# Substitutions in an antibody Fv against a YCII-related protein

The target is a YCII-related domain-containing protein from Actinomycetes.

Target sequence: MKYAMLIFGDDREWSGLSPAEEQDAMKQVYDWYERWQPTGKIADGGAELQPRETAKTVRADGTGQPMISDGPYLELKEVIGAVVMLECDDIDEAARIAATWPLTAGMSALEVRPVMSREQL

Starting Fv, numbered sequentially along each chain: VH: QVQLQQSGPRLVRPSQTLSLTCAISGDGKVTDTAAWSWIRQSPSRGLEWLGRTYYEGRWHDDYAVSVKSRITVNPDTSRNQFTLQLNSVTPEDTALYYCARAPLVFGRFTPMFTYWGQGTLVTVSS VL: QSALTQPASVSGSPGQSITISCTGTSSDIGLSNSVSWYQQHPDKAPKVLLYEVTIQKSGVSSRFSGSKSGNTASLTISGLQAEDQADYHCSSLDRNGLVVFGGGTKLTVL

In silico complex, binder last:
């Protein structure tokens, strides 16, 4: 069963890291992939997103016409920064795997949520 | 832990097809989020990456420009292995052939081959 | 074909530091930080030492360090030891995500 692992953080904290701090954080991310990828628990390699100011938000206006604005949907300290898809037996396993992700500056929280299966469509 | 075990002939005649197999065992599956590559080594050219196969929604492959017209890398999910086919070989294809695995990190390729097969010395000669 | 240029050989004495260069182009080494270094002893498969230019693979000694400037990456081995005698290879990605290797460097410990 697939689970979305959504990685949140303050991308301004990430961009403020020294080169040595950034390298250490990336080492921990690579170590996480080396730990889990051979187990088959990573459904795909995921995606790392660019900083929040590169986002566009699309909403309907009061007349039902699309409105496009700069920035993320919500103005929060922490924004989505990456997504990784997991292949797990249940949500508790997915959460245990997610709990091993390096929680460093700029990667402060994770949300894990089941993906709707094709059989539920 | 992933283990890669190679098999295939050590002698191939010119103009024939070189075929090698890399069996995956331990924790690894060919459908894992990794790139499965063939790399060869010779004294004159050093290490040379030939190509890869990988699964993301469907099977994909990428090949080095130098061999693109002659190479196929195929996954085999039922046997948990992947193969190299190199057509129309010449003596210049004589080399030590490796299969190797590199992770995809955030969906990006890496030149970080952490698991290697044992190597197969293939001689192309009459 | 070797897309990255390494010196064919280098040598050093125990305790010294040596540096191995790996020169590419703006389309590979100059493009991104996807640079790895490998150590290969005779009759063995290559072993990853460094990735992302500077990061030691887990279990690799801090005596192995890496850097990059422009189109040239460098591997430095400090406190040279007899067991460091091996071949060393660099690798990178090109703009299409294809892997390119250097020609290899034979390190002799005197």
């Amino acid at each position: 069963m697939k689970y979305a692992m959504l990685i949140f953080g303050d991308d301004r904290e990430w961009s403020g890291l020294s080169p040595a701090e950034e390298q250490d954080a990336m080492k921990q991310v690579y170590d996480w992939y080396e730990r889990w990828q051979p187990t088959g628990k990573i459904a795909d390699g995921g995606a790392e997103l660019q900083p929040r100011e590169t986002a566009k938000t699309v909403r309907a206006d009061g007349t039902g016409q699309p409105m496009i604005s700069d920035g993320p949907y919500l103005e929060l300290k922490e924004v989505i920064g990456a997504v990784v898809m997991l292949e797990c037996d249940d949500i508790d396993e997915a959460a245990r795997i997610a709990a091993t992700w390096p929680l460093t500056a700029g990667m402060s929280a994770l949300e894990v949520r089941p993906v709707m299966s094709r059989e539920q469509l | 832990q992933v283990q890669l075990q190679q098999s295939g002939p050590r002698l191939v005649r010119p103009s024939q097809t070189l075929s090698l197999t890399c069996a995956i065992s331990g924790d690894g599956k060919v459908t894992d989020t990794a790139a499965w590559s063939w790399i060869r080594q010779s004294p004159s050219r050093g290490l040379e990456w030939l190509g890869r196969t990988y699964y993301e929604g469907r099977w994909h492959d990428d090949y080095a420009v130098s061999v693109k017209s002659r190479i196929t890398v195929n996954p085999d999910t039922s046997r948990n292995q992947f193969t190299l086919q190199l057509n129309s070989v010449t003596p210049e294809d004589t080399a030590l052939y490796y299969c190797a695995r590199a992770p995809l990190v955030f969906g990006r390729f890496t030149p970080m081959f952490t698991y290697w097969g044992q190597g197969t010395l293939v001689t192309v000669s009459s | 074909q070797s897309a990255l240029t390494q010196p064919a050989s280098v040598s050093g004495s125990p305790g010294q530091s040596i540096t191995i260069s790996c020169t590419g182009t703006s389309s590979d080494i100059g493009l991104s930080n996807s640079v790895s270094w490998y150590q290969q002893h005779p009759d063995k498969a290559p072993k990853v030492l460094l990735y992302e230019v500077t990061i030691q693979k887990s279990g690799v000694s801090s005596r192995f360090s890496g850097s990059k400037s422009g189109n040239t990456a460098s591997l430095t081995i400090s406190g040279l030891q007899a067991e460091d005698q091996a071949d060393y290879h660099c690798s990178s990605l090109d703009r299409n995500g294809l892997v390119v290797f250097g020609g290899g460097t034979k390190l002799t410990v005197l």

All structures and binding effects here come from computation, not measurement.

## 1. Heavy F106H + light Q56Y

Heavy F106, in CDR-H3, nestles among target V29, A47, E48, A82 and W101. Light Q56, in CDR-L2, only grazes target K27.

The thing to know about this pair is that it weakens the predicted interaction. The mutant cannot be placed reliably on the target, so its contacts are unknown. Histidine may be too polar for the largely hydrophobic pocket. The starting Fv remains the parent sequence.

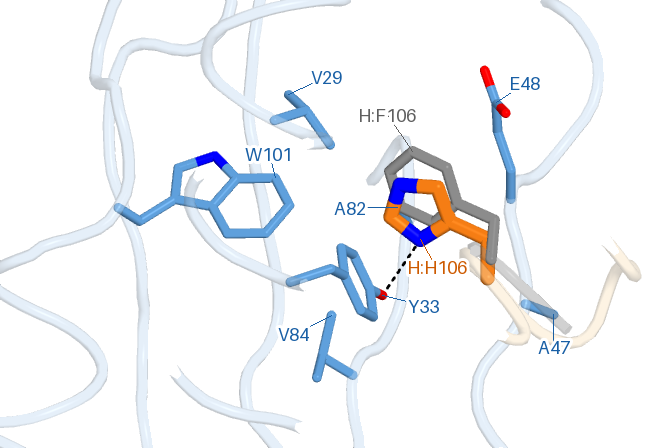
Heavy F106H among target V29, Y33, A82, V84 and W101, with the old side chain gray, the new one orange and target residues blue. Dashes in these pictures mark polar contacts in a single prediction; the description keeps to bonds found in a majority of the models.

## 2. Heavy M112W + light S58Y

Heavy M112, in CDR-H3, rests against target Y30 and E34. Light S58, in CDR-L2, hydrogen-bonds to K27 and D31 on the same target helix.

The computed outcome is a greatly destabilized complex. No dependable binding geometry emerges. Both substitutions add bulky rings, which may not fit so close to the helix.

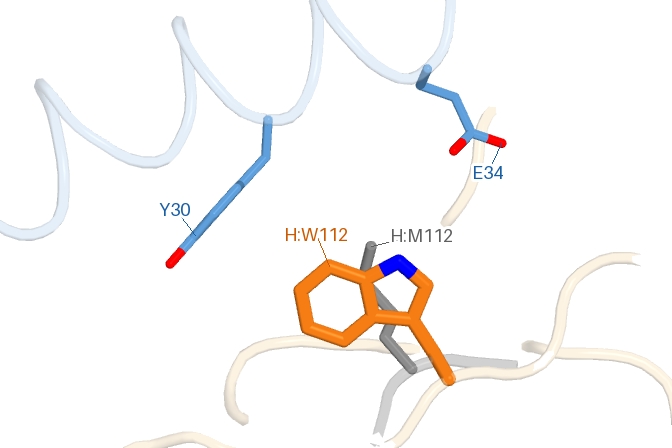
Heavy M112W beside target Y30 and E34.

## 3. Heavy T114H + light I55Q

Heavy T114, in CDR-H3, hydrogen-bonds to target E34. Light I55, in CDR-L2, lies across target Q23, M26 and K27.

Predicted affinity stands far below that of the parent sequence. The mutant's placement is uncertain, but histidine could misalign the hydrogen bond, and glutamine may be a poor replacement for a branched, nonpolar surface.

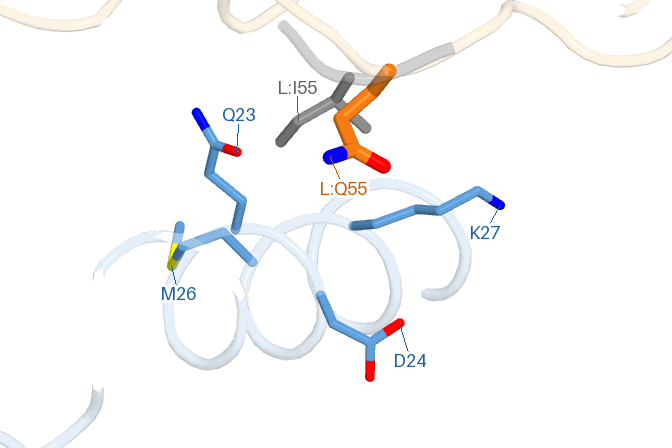
Light I55Q beside target Q23, D24, M26 and K27.

## 4. Heavy G28A + heavy A34G

Both positions lie in CDR-H1, where G28 brushes target P38 and A34 brushes target Q37.

The thing to know about G28A + A34G is that it strengthens the modelled interaction, so this mutant becomes the parent sequence. Heavy A28 presses on target P38 and forms a backbone hydrogen bond with it, while heavy G34 remains peripheral. Heavy D32 and T33 gain hydrogen bonds to the target backbone at G40 and I42, respectively, although heavy D27 and T33 give up other contacts. The added methyl group and the relocated glycine probably help the loop settle differently.

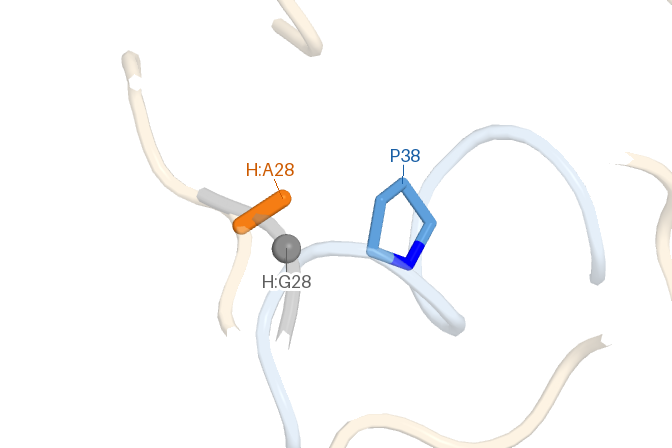
Heavy G28A beside target P38.

## 5. Heavy F106L + light I55E

Heavy F106 occupies the pocket that includes target A82 and W101, and light I55 contacts target Q23 and K27.

The predicted outcome is a much less stable complex, with no trustworthy structure to inspect. Leucine is hydrophobic but may lack the shape the pocket needs. Glutamate could pair with target K27, yet any such attraction apparently fails to rescue the mutant.

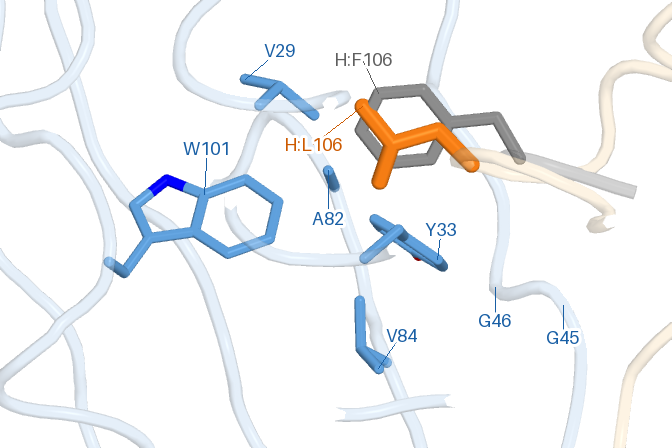
Heavy F106L among target V29, Y33, A82, V84 and W101.

## 6. Heavy D27E + heavy G34D

In CDR-H1, D27 makes only glancing contact with target P38 and T39, as G34 does with target Q37.

Computed affinity falls far below that of the parent sequence, and the binding geometry is unresolved. Losing such faint contacts does not explain the drop. Aspartate may crowd the loop or prevent a backbone shape that glycine allows.

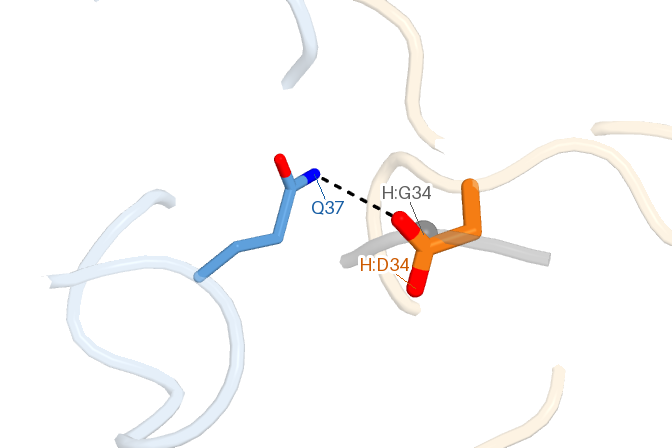
Heavy G34D beside target Q37.

## 7. Heavy M112L + light I29V

Heavy M112 leans on target Y30 and E34. Light I29, in CDR-L1, has no consistent contact with the target.

The thing to know here is that the predicted interaction strengthens, and both substitutions join the parent sequence. Heavy L112 keeps methionine's partners, and light V29 stays off the interface. Heavy P103 now meets target E34, and heavy F106 gains contact with target V84 and a backbone hydrogen bond to Y33, while heavy L104 leaves target G45. The less flexible leucine may seat CDR-H3 better, though an indirect contribution from valine is possible.

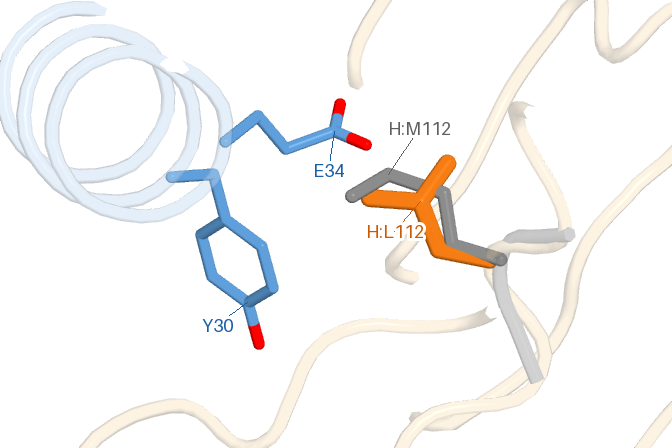
Heavy M112L beside target Y30 and E34.

## 8. Heavy R101F + heavy L104I

In CDR-H3, R101 lies against target P38, and the backbone of L104 hydrogen-bonds to target Q37.

The modelled outcome is a sharply destabilized complex. Heavy F101 contacts target Q37, while heavy I104 loses the backbone bond and merely skims target Y33 and G45. Heavy A28 and D32 also come away from target P38, suggesting that changes in CDR-H3 can unsettle neighbouring CDR-H1.

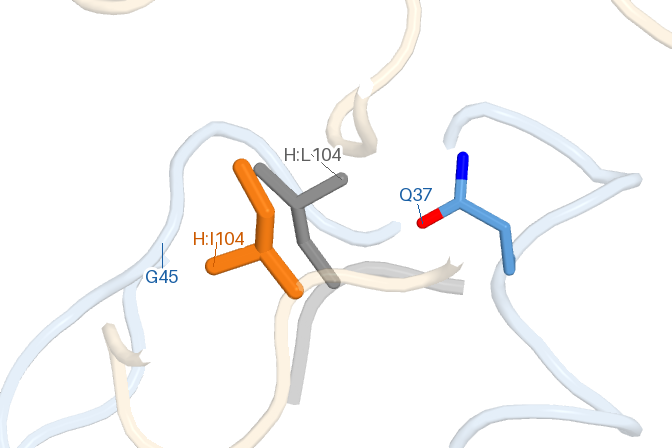
Heavy L104I beside target Q37 and G45.

## 9. Heavy G34S + light I55S

Heavy G34 scarcely reaches target Q37, whereas light I55 covers target Q23, M26 and K27.

Expected affinity stands far below that of the parent sequence. Light S55 hydrogen-bonds to target K27 and D31, and heavy S34 finds no lasting partner. The Fv shifts, taking heavy V2, A28 and D32 off target P38. The new polar contacts seem not to repay the lost packing.

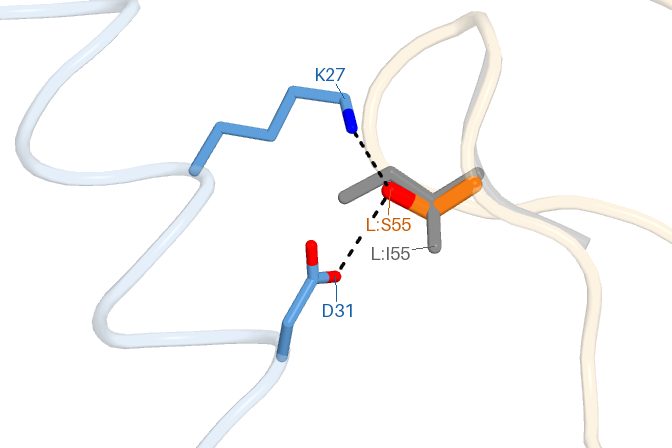
Light I55S beside target K27 and D31, with the old binder overlaid on the new pose.

## 10. Heavy A28S + light I55L

Heavy A28 sits on target P38, and light I55 spans target Q23, M26 and K27.

The thing to know about these substitutions is that they greatly weaken the computed interaction. Heavy S28 trades packing for a hydrogen bond to the backbone of target P38. Light L55 reaches target Y30 instead of M26, and heavy F106 loses target V84. Exact shape may matter at light 55, although serine could share the blame.

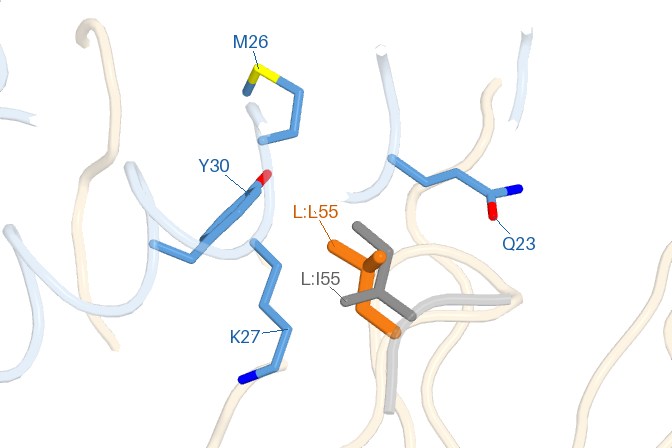
Light I55L beside target Q23, M26, K27 and Y30.

## 11. Heavy A28G + heavy T114S

Heavy A28 contacts target P38, while heavy T114 both touches and hydrogen-bonds to target E34.

The predicted outcome is a less stable complex. Glycine hardly reaches the proline, and serine keeps the hydrogen bond without the packing. Each substitution removes a methyl group, so small nonpolar contacts probably count at one or both sites.

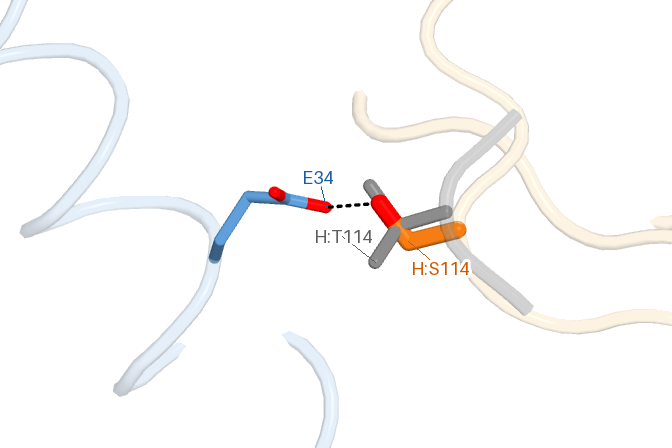
Heavy T114S beside target E34.

## 12. Heavy V105G + heavy G107A

These residues flank heavy F106. Valine lies against target Y30 and Y33, and glycine just reaches target G46.

Modelled affinity lies far below that of the parent sequence, and no reliable arrangement is found. Removing valine's side chain probably uncovers the tyrosines, while alanine may crowd the loop tip.

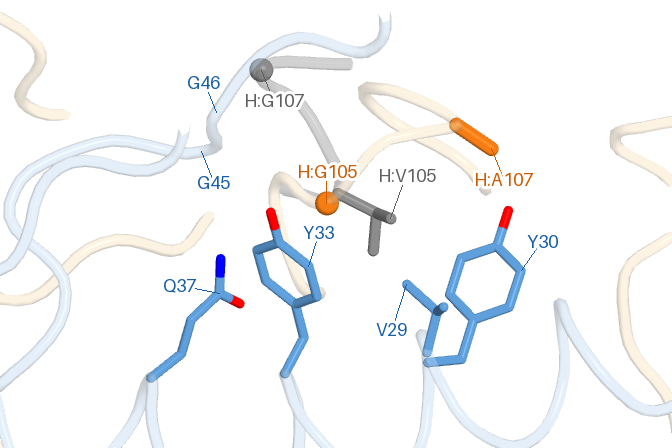
Heavy V105G + G107A near target Y30, Y33, G45 and G46.

## 13. Heavy D32S + heavy T33L

In CDR-H1, D32 touches target P38 and hydrogen-bonds to the G40 backbone. Heavy T33 contacts target Q37, A43 and D44, with hydrogen bonds to Q37 and the I42 backbone.

The thing to know about D32S + T33L is that it leaves the predicted interaction about the same, so the parent sequence is kept. Serine bonds to the backbone of target Q37 and P38, and leucine preserves threonine's packing without its hydrogen bonds. Heavy R101 gains a bond to target Q37. Gains and losses appear to cancel.

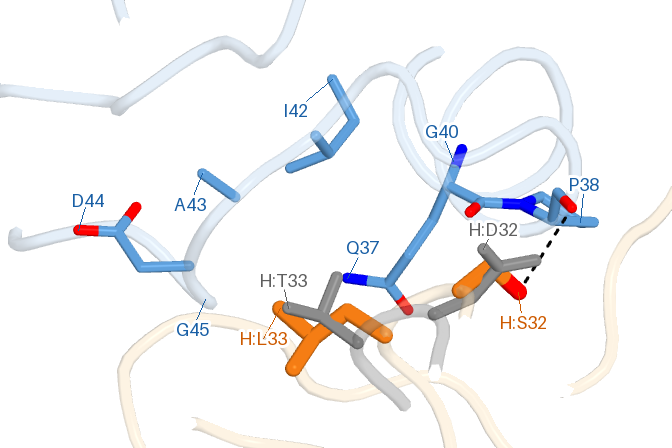
Heavy D32S + T33L near target Q37, P38, G40, I42, A43 and D44.

## 14. Heavy G34Q + heavy L112V

Heavy G34 sits at the fringe of target Q37, and heavy L112 rests on target Y30 and E34.

The computed outcome is a severely destabilized complex. Heavy Q34 now presses on target Q37, but heavy V2, A28 and D32 lose target P38. Heavy V112 only grazes target Y30. Valine is probably too short, and glutamine may displace CDR-H1.

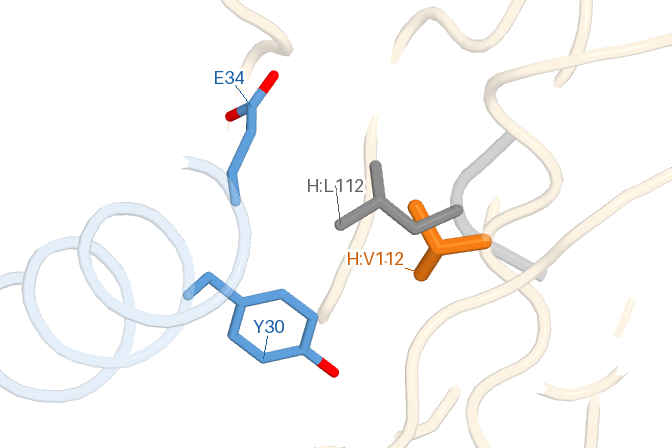
Heavy L112V beside target Y30 and E34.

## 15. Heavy P103S + heavy L112R

Both CDR-H3 residues contact target E34, and the leucine also touches target Y30.

Predicted affinity stands far below that of the parent sequence. Serine only brushes target Q37. Arginine skims target Y30 and E34 without forming a salt bridge. This patch seems to reward close packing over opposite charge, and losing proline may loosen the loop.

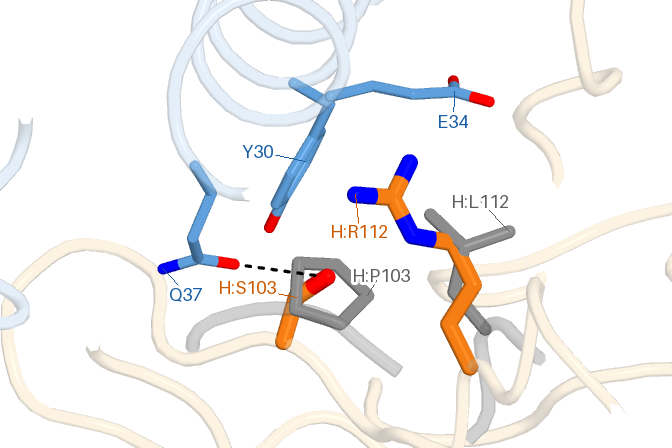
Heavy P103S + L112R near target Y30, E34 and Q37.

## 16. Heavy P111N + light T54S

Heavy P111, in CDR-H3, makes no persistent target contact. Light T54, in CDR-L2, hydrogen-bonds to target Q23 through both backbone and side chain.

The thing to know about this mutant is that it strengthens the predicted interaction and becomes the parent sequence. Light S54 keeps the side-chain bond, heavy N111 has no regular partner, and heavy T110 loses contact with target Y30. The contacts do not explain the gain, though relief of loop strain is conceivable.

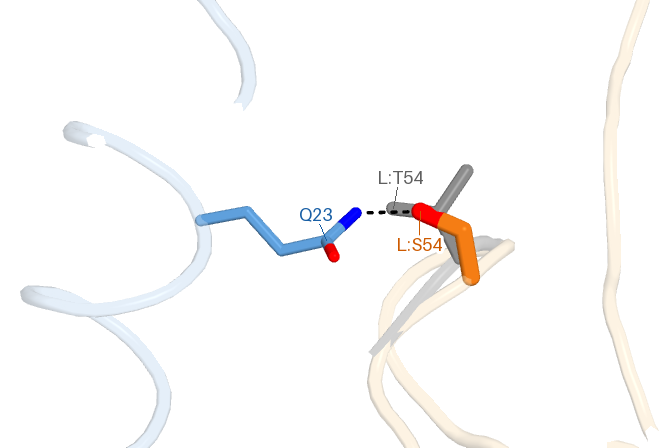
Light T54S beside target Q23.

## 17. Heavy D32E + heavy F106R

Heavy D32 lies against target P38 and G40. Heavy F106 is surrounded by target A47, E48, A82, V84 and W101.

The expected outcome is a far less stable complex, with no well-defined binding geometry. Even with target E48 nearby, burying arginine's charge in this mostly nonpolar pocket is probably costly.

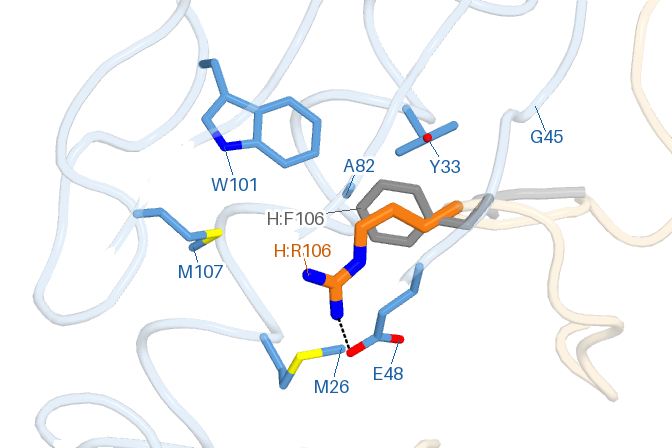
Heavy F106R near target Y33, E48, A82 and W101.

## The resulting Fv

The best design carries heavy G28A + A34G + P111N + M112L and light I29V + T54S, and its predicted binding is far better than that of the starting Fv.

Final sequence: VH: QVQLQQSGPRLVRPSQTLSLTCAISGDAKVTDTGAWSWIRQSPSRGLEWLGRTYYEGRWHDDYAVSVKSRITVNPDTSRNQFTLQLNSVTPEDTALYYCARAPLVFGRFTNLFTYWGQGTLVTVSS VL: QSALTQPASVSGSPGQSITISCTGTSSDVGLSNSVSWYQQHPDKAPKVLLYEVSIQKSGVSSRFSGSKSGNTASLTISGLQAEDQADYHCSSLDRNGLVVFGGGTKLTVL

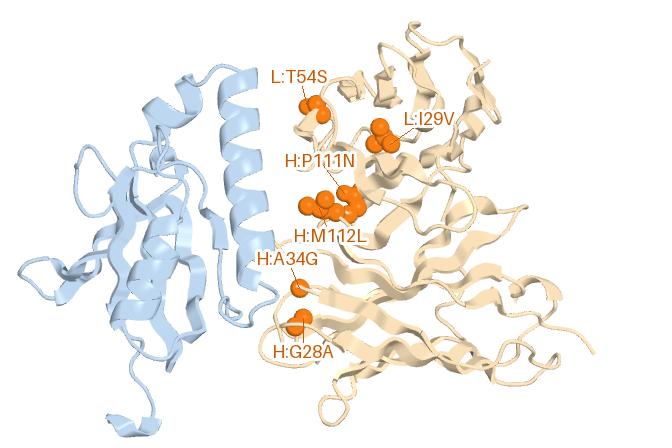
The whole final complex, with the target pale blue, the binder pale orange and side chains that differ from the start as orange spheres.

## What this target wants from a binder

Because the substitutions come in pairs, preferences at single positions are inferences. In CDR-H3, the predictions favor phenylalanine at heavy 106 for the pocket around target A82, V84 and W101, supported by heavy V105 on target Y30 and Y33 and a salt bridge from heavy R108 to target E48.

Along the target helix, they favor leucine at heavy 112, proline at heavy 103 and threonine at heavy 114 around target E34, which also forms a salt bridge with light K57. Isoleucine at light 55 suits target Q23, M26 and K27, with small hydroxyl side chains at light 54 and 58 supplying hydrogen bonds. Near target Q37 and P38, they favor alanine at heavy 28, glycine at heavy 34, and keeping heavy R101 and L104. Heavy 32 and 33 tolerate some change.

The predictions argue against polar or nonaromatic replacements at heavy 106, a side chain at heavy 34, and a bulky, short or charged residue at heavy 112. They also discourage replacing light I55, even with leucine, or giving up snug packing just to add a hydrogen bond.